Student: The target is a phage tail assembly protein from Bacillales, with this sequence: MKIEKQNAEEQTLNQNQEKEIVNEVLVQVGENETENKNPEIIIVPIKRPIDFDGTFLNEVKLDFTQMTGTQILKIDAELRAMGTGFDDLWNQTVILKLMSRASGLLEEDLKRLHGADYLEVAFRTRNFFIQW

The binder is a nanobody, which starts as: QVQLVESGGGVVQPGRSLRLSCAASGFTVGYTAMGWYRQAPGKQRELVASIYGLGGRTNYADSVKGRFTISRDNSKNTMYLQMNSLKPEDTAVYYCAKLYGDDDDGPAYWGQGTQVTVSS

Co-folded model of the target and the binder:
Amino acid sequence: MKIEKQNAEEQTLNQNQEKEIVNEVLVQVGENETENKNPEIIIVPIKRPIDFDGTFLNEVKLDFTQMTGTQILKIDAELRAMGTGFDDLWNQTVILKLMSRASGLLEEDLKRLHGADYLEVAFRTRNFFIQW
Amino acid sequence: QVQLVESGGGVVQPGRSLRLSCAASGFTVGYTAMGWYRQAPGKQRELVASIYGLGGRTNYADSVKGRFTISRDNSKNTMYLQMNSLKPEDTAVYYCAKLYGDDDDGPAYWGQGTQVTVSS
């Protein structure tokens, strides 16, 4: 990686050519760091994409930034109406509801994923809460 | 962060058309449950139209069926509301909203709204 130009070059670049390089890369230097810096947002690649009516699902974005206690209580209420409960994070129905709210995908659409892709999304969802 | 920005509102005469746009960021419009709501002065905010799922299933309030069409353009991450045959009763602030799937919980996020005024 030869990105660490000498300090003098970087200084001159910032002053004279900064906008051209930044704009052309479109970057955001944050794009060179395309890693997701917000730990509450997780991008899960889908290896067997779903194509439905021209929509091509090749990744699932899990966004936990608005996953409040209110959202947890709403999931619990749905589970109680089904005759079950919010047992733990290994309950598959619990995880499905969490990943549906975090992704914006309907539960029925998530169920259409290949099982390996489904389990990867579910794993990332569970691990977010375990490691928080 | 989720952002919803409405545009396309304005003042029009009865019988005319408007198209509202909702530009979204922070999530994918193409499979996320979303809706248009409106609030007339002195009234409660009401659902006008919704679109959800990978198949883009739509629902409409009875008062707008046949006149309004909700749609989305996944390449622009934008949802639309085509409003034809506008009536004075359609006068309201229109809000774009991101829903929690089947929507009985109400919207998760709101836009700031765009005014539509139908005056004769």
């Amino acid at each position: 990686m030869k990105i660490e130009k000498q300090n003098a070059e970087e200084q001159t670049l910032n002053q004279n050519q900064e906008k051209e390089i930044v704009n052309e890369v479109l970057v955001q230097v944050g794009e060179n760091e395309t890693e997701n810096k917000n730990p509450e947002i997780i991008i899960v690649p889908i290896k067997r994409p779903i194509d439905f009516d021209g929509t091509f699902l090749n990744e699932v974005k899990l966004d936990f930034t608005q996953m409040t206690g209110t959202q947890i209580l709403k999931i619990d209420a749905e589970l109680r109406a089904m005759g079950t409960g919010f047992d733990d994070l290994w309950n598959q129905t619990v995880i499905l509801k969490l990943m549906s709210r975090a992704s914006g995908l309907l539960e029925e659409d998530l169920k259409r994923l290949h099982g390996a892709d489904y389990l990867e999304v579910a794993f990332r969802t569970r691990n977010f809460f375990i490691q928080w | 962060q989720v952002q919803l920005v409405e545009s396309g509102g304005g003042v029009v005469q009865p019988g005319r058309s408007l198209r509202l746009s909702c530009a979204a960021s922070g999530f994918t419009v193409g499979y996320t449950a979303m809706g248009w709501y409106r609030q007339a002065p002195g009234k409660q905010r009401e659902l006008v139209a919704s679109i959800y799922g990978l198949g883009g299933r739509t629902n409409y309030a009875d008062s707008v069926k046949g006149r309004f069409t909700i749609s989305r353009d996944n390449s622009k991450n934008t949802m639309y509301l085509q409003m034809n045959s506008l009536k004075p009763e359609d006068t309201a602030v229109y809000y774009c909203a991101k829903l929690y799937g089947d929507d009985d919980d109400g919207p998760a996020y709101w836009g700031q709204g765009t005014q539509v005024t139908v005056s004769s």

Where do they meet?

Tutor: On a surface of target strands, helices and loops. Numbering runs sequentially along each chain, with no antibody scheme. In the binder's CDR1, Tyr31 rests against target Leu57 and Leu105. In CDR2, Tyr52 lies on target Leu106, Leu54 nestles against target Ile50, Phe52 and Asp109, and Arg57 pairs with target Glu108. From CDR3, Tyr100, Asp105 and Tyr109 reach a polar target patch of Gln66, Gln71, Lys74 and Arg101. All structures and outcomes here are computed predictions, not measurements.

Student: What does G53Y do in CDR2?

Tutor: Predicted affinity falls sharply. Binder Gly53 just grazes target Leu106 and Asp109, and with tyrosine there the nanobody cannot be placed reliably. Glycine has no side chain, so a ring may crowd the target or distort the loop. The starting design stays as the current lead.

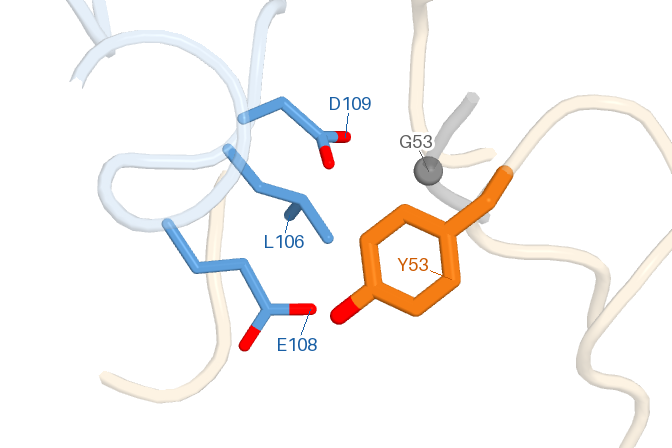
G53Y laid onto the earlier pose near target Leu106, Glu108 and Asp109, with the old residue gray, the new one orange and target residues blue. Here and below, any dashes link polar atoms that lie close in one sampled model; some don't hold up in repeat predictions, and the text doesn't count them.

Student: And T32H/G101I, in CDR1 and CDR3?

Tutor: That mutant underperforms in silico. Binder Thr32 brushes target Ser103 and Gly104, while binder Gly101 skims target Leu106. Both mutations add bulk beside the same target loop, which may lack room, but there is no trustworthy pose and neither can be blamed alone.

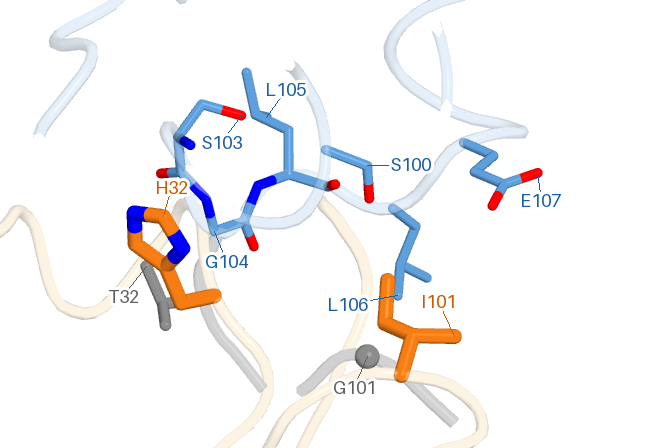
T32H/G101I laid onto the earlier pose, with target Ser100 and Ser103 through Glu107.

Student: What about G55L in CDR2?

Tutor: Predicted affinity holds about level, and the mutation is not kept. Binder Gly55 lightly touches target Phe52, whereas the leucine lightly touches target Arg112. A hydrophobic side chain generally pays off when buried, and this one seems to find little to cover.

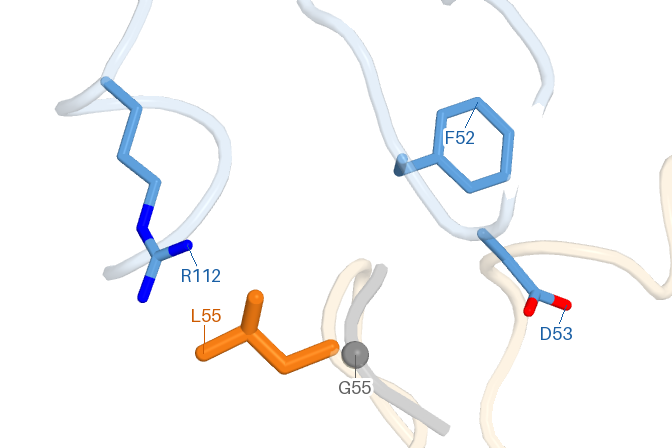
G55L with target Phe52, Asp53 and Arg112.

Student: How does L54F/R57H fare in the same loop?

Tutor: Predicted affinity falls. In the current lead, Leu54 fits against target Ile50 and Phe52 and makes a backbone hydrogen bond to target Asp109, while binder Arg57 forms a salt bridge with target Glu108. The mutant's placement is uncertain. A rigid ring may fit less well than leucine, and histidine is shorter than arginine and mostly neutral, but the effects cannot be separated.

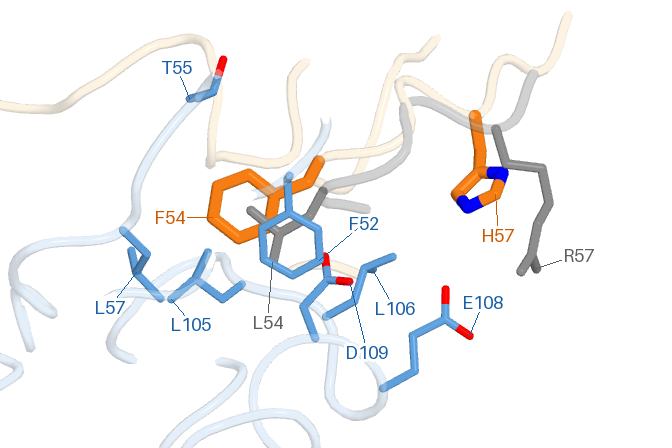
L54F/R57H with target residues including Phe52, Leu106, Glu108 and Asp109.

Student: What happens with Y31S in CDR1?

Tutor: It underperforms in silico by a wide margin. Binder Tyr31 covers target Leu57 and Leu105, and with serine no dependable pose emerges. Serine keeps a hydroxyl but loses the ring, which suggests that these leucines need a broad nonpolar face against them.

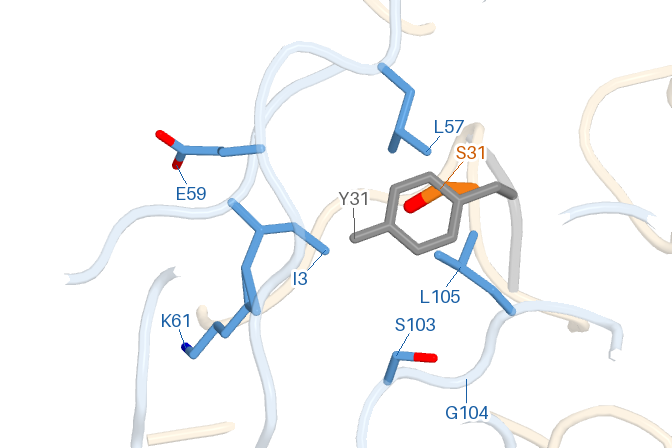
Y31S with target residues including Leu57, Glu59, Lys61 and Leu105.

Student: And G53L/Y100T, across CDR2 and CDR3?

Tutor: Predicted affinity falls steeply. Binder Gly53 sits next to target Leu106 and Asp109, while binder Tyr100 hydrogen-bonds to target Gln71 and leans on it and Arg101. The new contacts cannot be read with confidence. Crowding at position 53 would agree with G53Y, though the threonine may contribute.

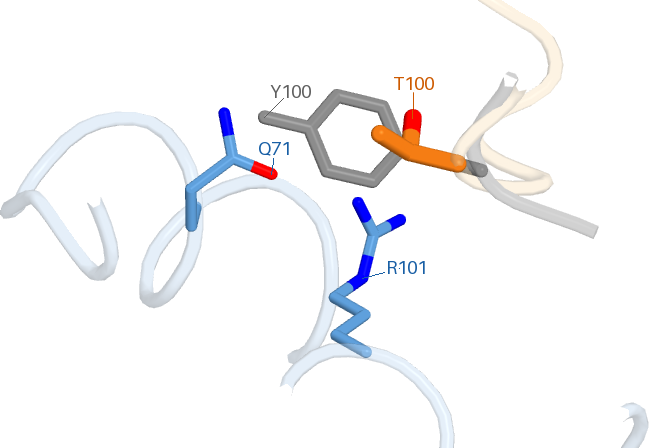
The Y100T mutation laid onto the earlier pose, with target Gln71 and Arg101.

Student: What does Y52N do in CDR2?

Tutor: It roughly matches the current lead in silico and is not carried forward. Asparagine lies against target Leu106 as the tyrosine does, so an aromatic ring appears unnecessary here. Elsewhere, binder Asp105 loses its salt bridge to target Arg101, with no evident net cost.

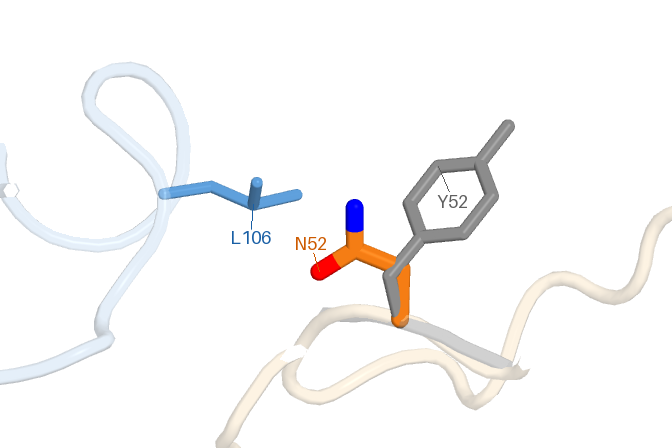
Y52N beside target Leu106.

Student: How about Y100A/D104S in CDR3?

Tutor: Predicted affinity is essentially unchanged, so the current lead stands. Alanine gives up binder Tyr100's contacts with target Gln71 and Arg101, and binder position 104 has no lasting contact as either aspartate or serine. The contacts do not explain why that loss is tolerated. It does hint that G53L is the larger problem in G53L/Y100T.

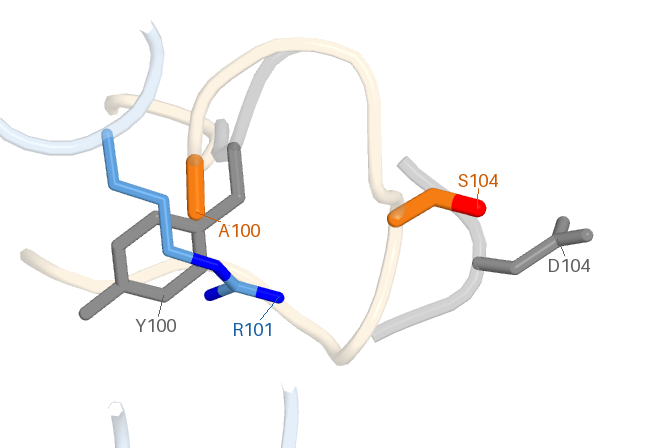
Y100A/D104S near target Arg101, with the old binder laid onto the new pose.

Student: What comes of G30R in CDR1?

Tutor: A large fall in predicted affinity. Binder Gly30 only grazes target Thr55, and the arginine mutant has no convincing placement. The long side chain may not fit beside that target strand, or the loop may need a backbone shape that favors glycine.

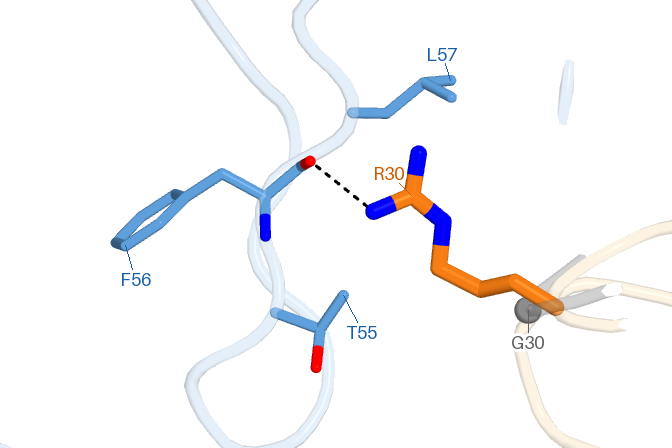
G30R with target Thr55, Phe56 and Leu57.

Student: And T32Q, nearby?

Tutor: This one underperforms in silico. Binder Thr32 makes glancing contact with target Ser103 and Gly104, and where the glutamine would sit is unclear. Both mutants with a larger residue here lose ground, consistent with limited space against that target loop.

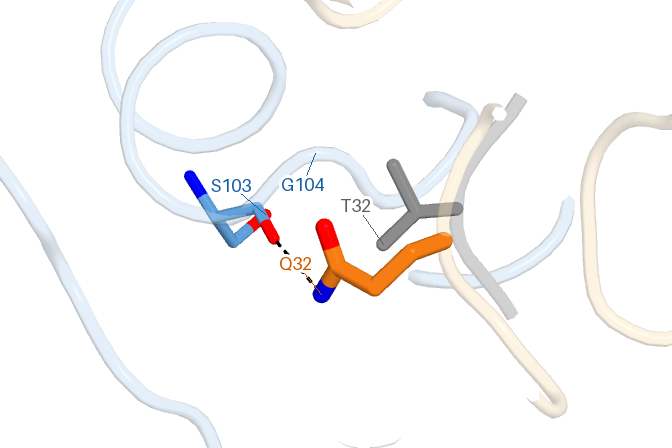
T32Q with target Ser103 and Gly104.

Student: What about L54K in CDR2?

Tutor: Predicted affinity falls a long way. Binder Leu54 lies against target Ile50, Phe52 and Asp109, and the mutant yields no reliable complex. Lysine could in principle pair with that aspartate, but placing a charge against the two hydrophobic residues probably costs more.

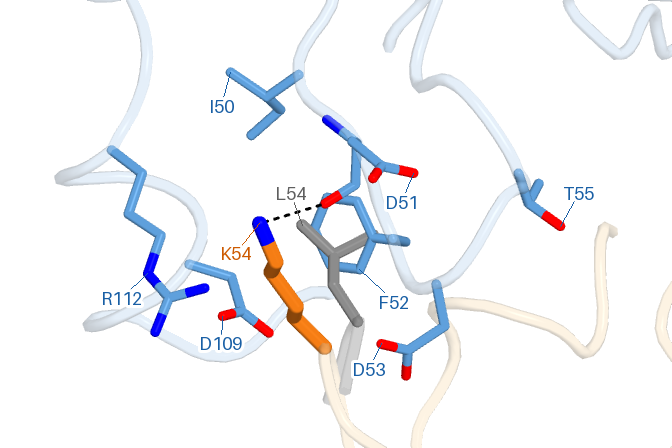
L54K with target residues including Ile50, Phe52, Asp109 and Arg112.

Student: How does G26Y/Y31H do in CDR1?

Tutor: It underperforms heavily in silico. Binder Gly26 brushes target Lys61, and binder Tyr31 covers target Leu57 and Leu105; the mutant's pose is too uncertain to compare. Histidine is smaller and more polar than tyrosine, so poorer cover of the leucines would fit with Y31S, but the added ring at position 26 could also matter.

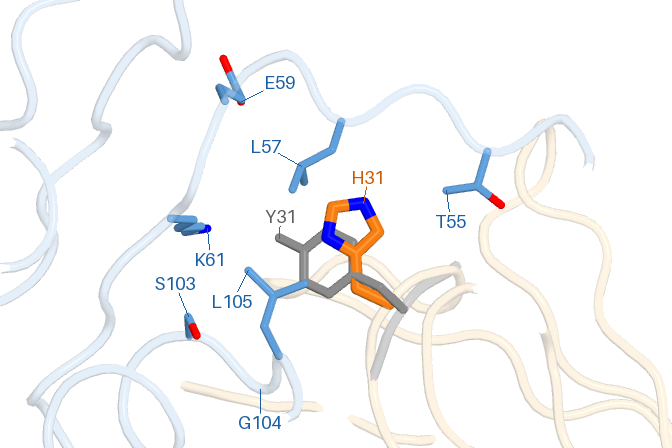
The Y31H mutation laid onto the earlier pose, with target residues including Leu57, Lys61 and Leu105.

Student: And Y52R in CDR2?

Tutor: Predicted affinity rises sharply, and this mutant becomes the current lead. Binder Arg52 rests on target Leu106 like the tyrosine, but the pose shifts. Binder Tyr100 and Ala108 now meet target Gln66, and binder Asp103 gains a salt bridge to target Lys74, while the bridge from binder Arg57 to target Glu108 disappears. Tyrosine, asparagine and arginine all touch the same leucine, so the benefit plausibly comes from reseating CDR3. A positive charge may also suit the acidic target residues nearby, although Arg52 shows no salt bridge.

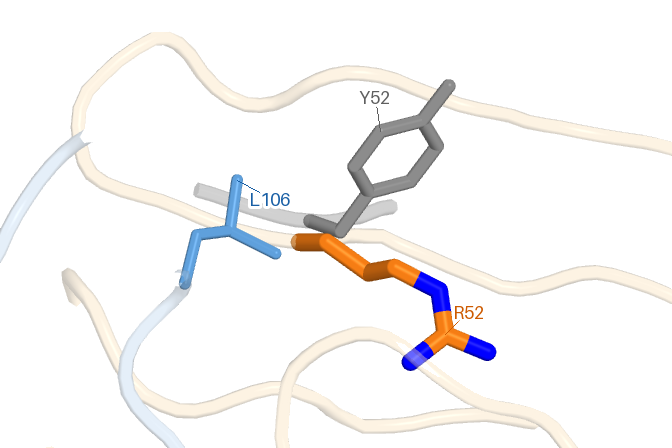
Y52R beside target Leu106.

Student: With Arg52 in the binder, what does Y100F/P107A do in CDR3?

Tutor: It far outperforms the current lead in silico, and both mutations are kept. In the shifted pose, binder Tyr100 hydrogen-bonds to the backbone of target Gln66 and lies against target Gln66, Gln71 and Arg101. Phenylalanine loses that bond, keeps the packing and adds target Met67, perhaps settling better without a hydroxyl.

Binder Asp102 also gains a backbone hydrogen bond to target Ser100. Binder Asp103 gains a hydrogen bond to target Gln71 and packing against Lys74, but loses a salt bridge to Arg101, and binder Asp105 no longer packs against that lysine. Binder position 107 has no lasting contact before or after, yet removing proline could relax the loop, so the credit belongs to the pair.

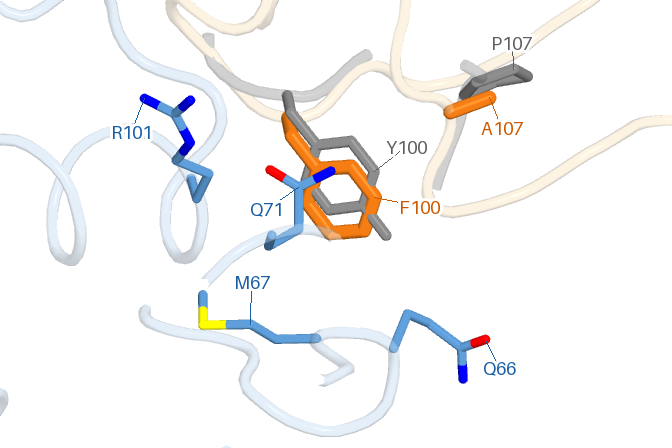
Y100F/P107A with target Gln66, Met67, Gln71 and Arg101.

Student: What about D105N in that loop?

Tutor: Predicted affinity hardly moves, so the aspartate stays. Binder Asp105 has a salt bridge with target Lys74. Asparagine instead makes a backbone hydrogen bond to target Gln71, and both hydrogen-bonds to and rests on target Arg101. Meanwhile binder Asp102 loses its backbone hydrogen bond to target Ser100 and its bond to the backbone of target Glu107, but also escapes that glutamate's like charge. Gains and losses seem to cancel.

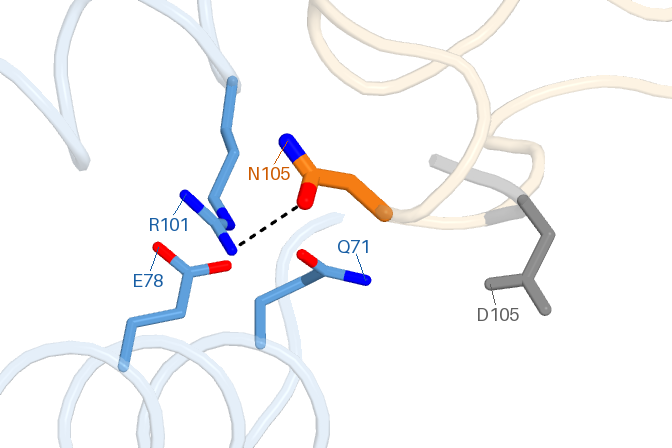
D105N with target Gln71, Glu78 and Arg101, the old binder laid onto the new pose.

Student: Which design is best overall?

Tutor: The Y52R/Y100F/P107A mutant, which far outperforms the start in silico and has a confidently predicted interface. Its sequence is: QVQLVESGGGVVQPGRSLRLSCAASGFTVGYTAMGWYRQAPGKQRELVASIRGLGGRTNYADSVKGRFTISRDNSKNTMYLQMNSLKPEDTAVYYCAKLFGDDDDGAAYWGQGTQVTVSS

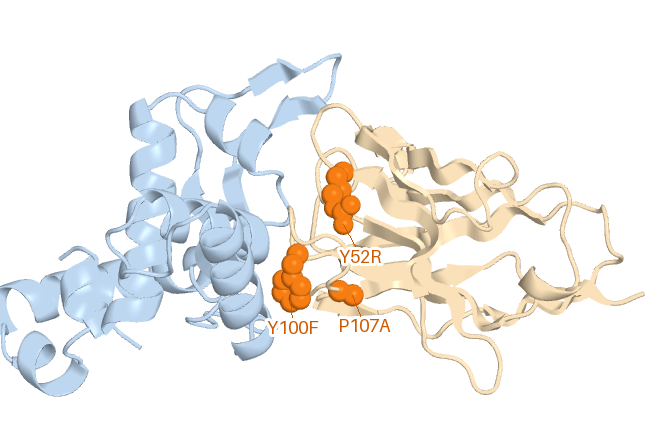
The whole final complex, with the target pale blue, the binder pale orange and the side chains changed by Y52R/Y100F/P107A as orange spheres.

Student: So what does this target want from a binder?

Tutor: The predictions favor two hydrophobic anchors: binder Tyr31 across target Leu57 and Leu105, and binder Leu54 against target Phe52, with its backbone bonded to target Asp109. They prefer arginine at binder position 52, over target Leu106. In CDR3 they favor Phe100, against target Gln66, Met67, Gln71 and Arg101, introduced together with binder Ala107. Polar contacts complete the modelled interface: binder Asp103 and Asp105 pair with target Lys74, binder Asp102 bonds to target Ser100, and binder Tyr109 bonds to target Asp63 and Thr65.

They also favor staying small where the binder skims the target, at Gly30, Thr32 and Gly53, although position 55 tolerates leucine. What they disfavor is bulk at those three small positions, a small polar residue in place of binder Tyr31, and a positive charge in place of binder Leu54.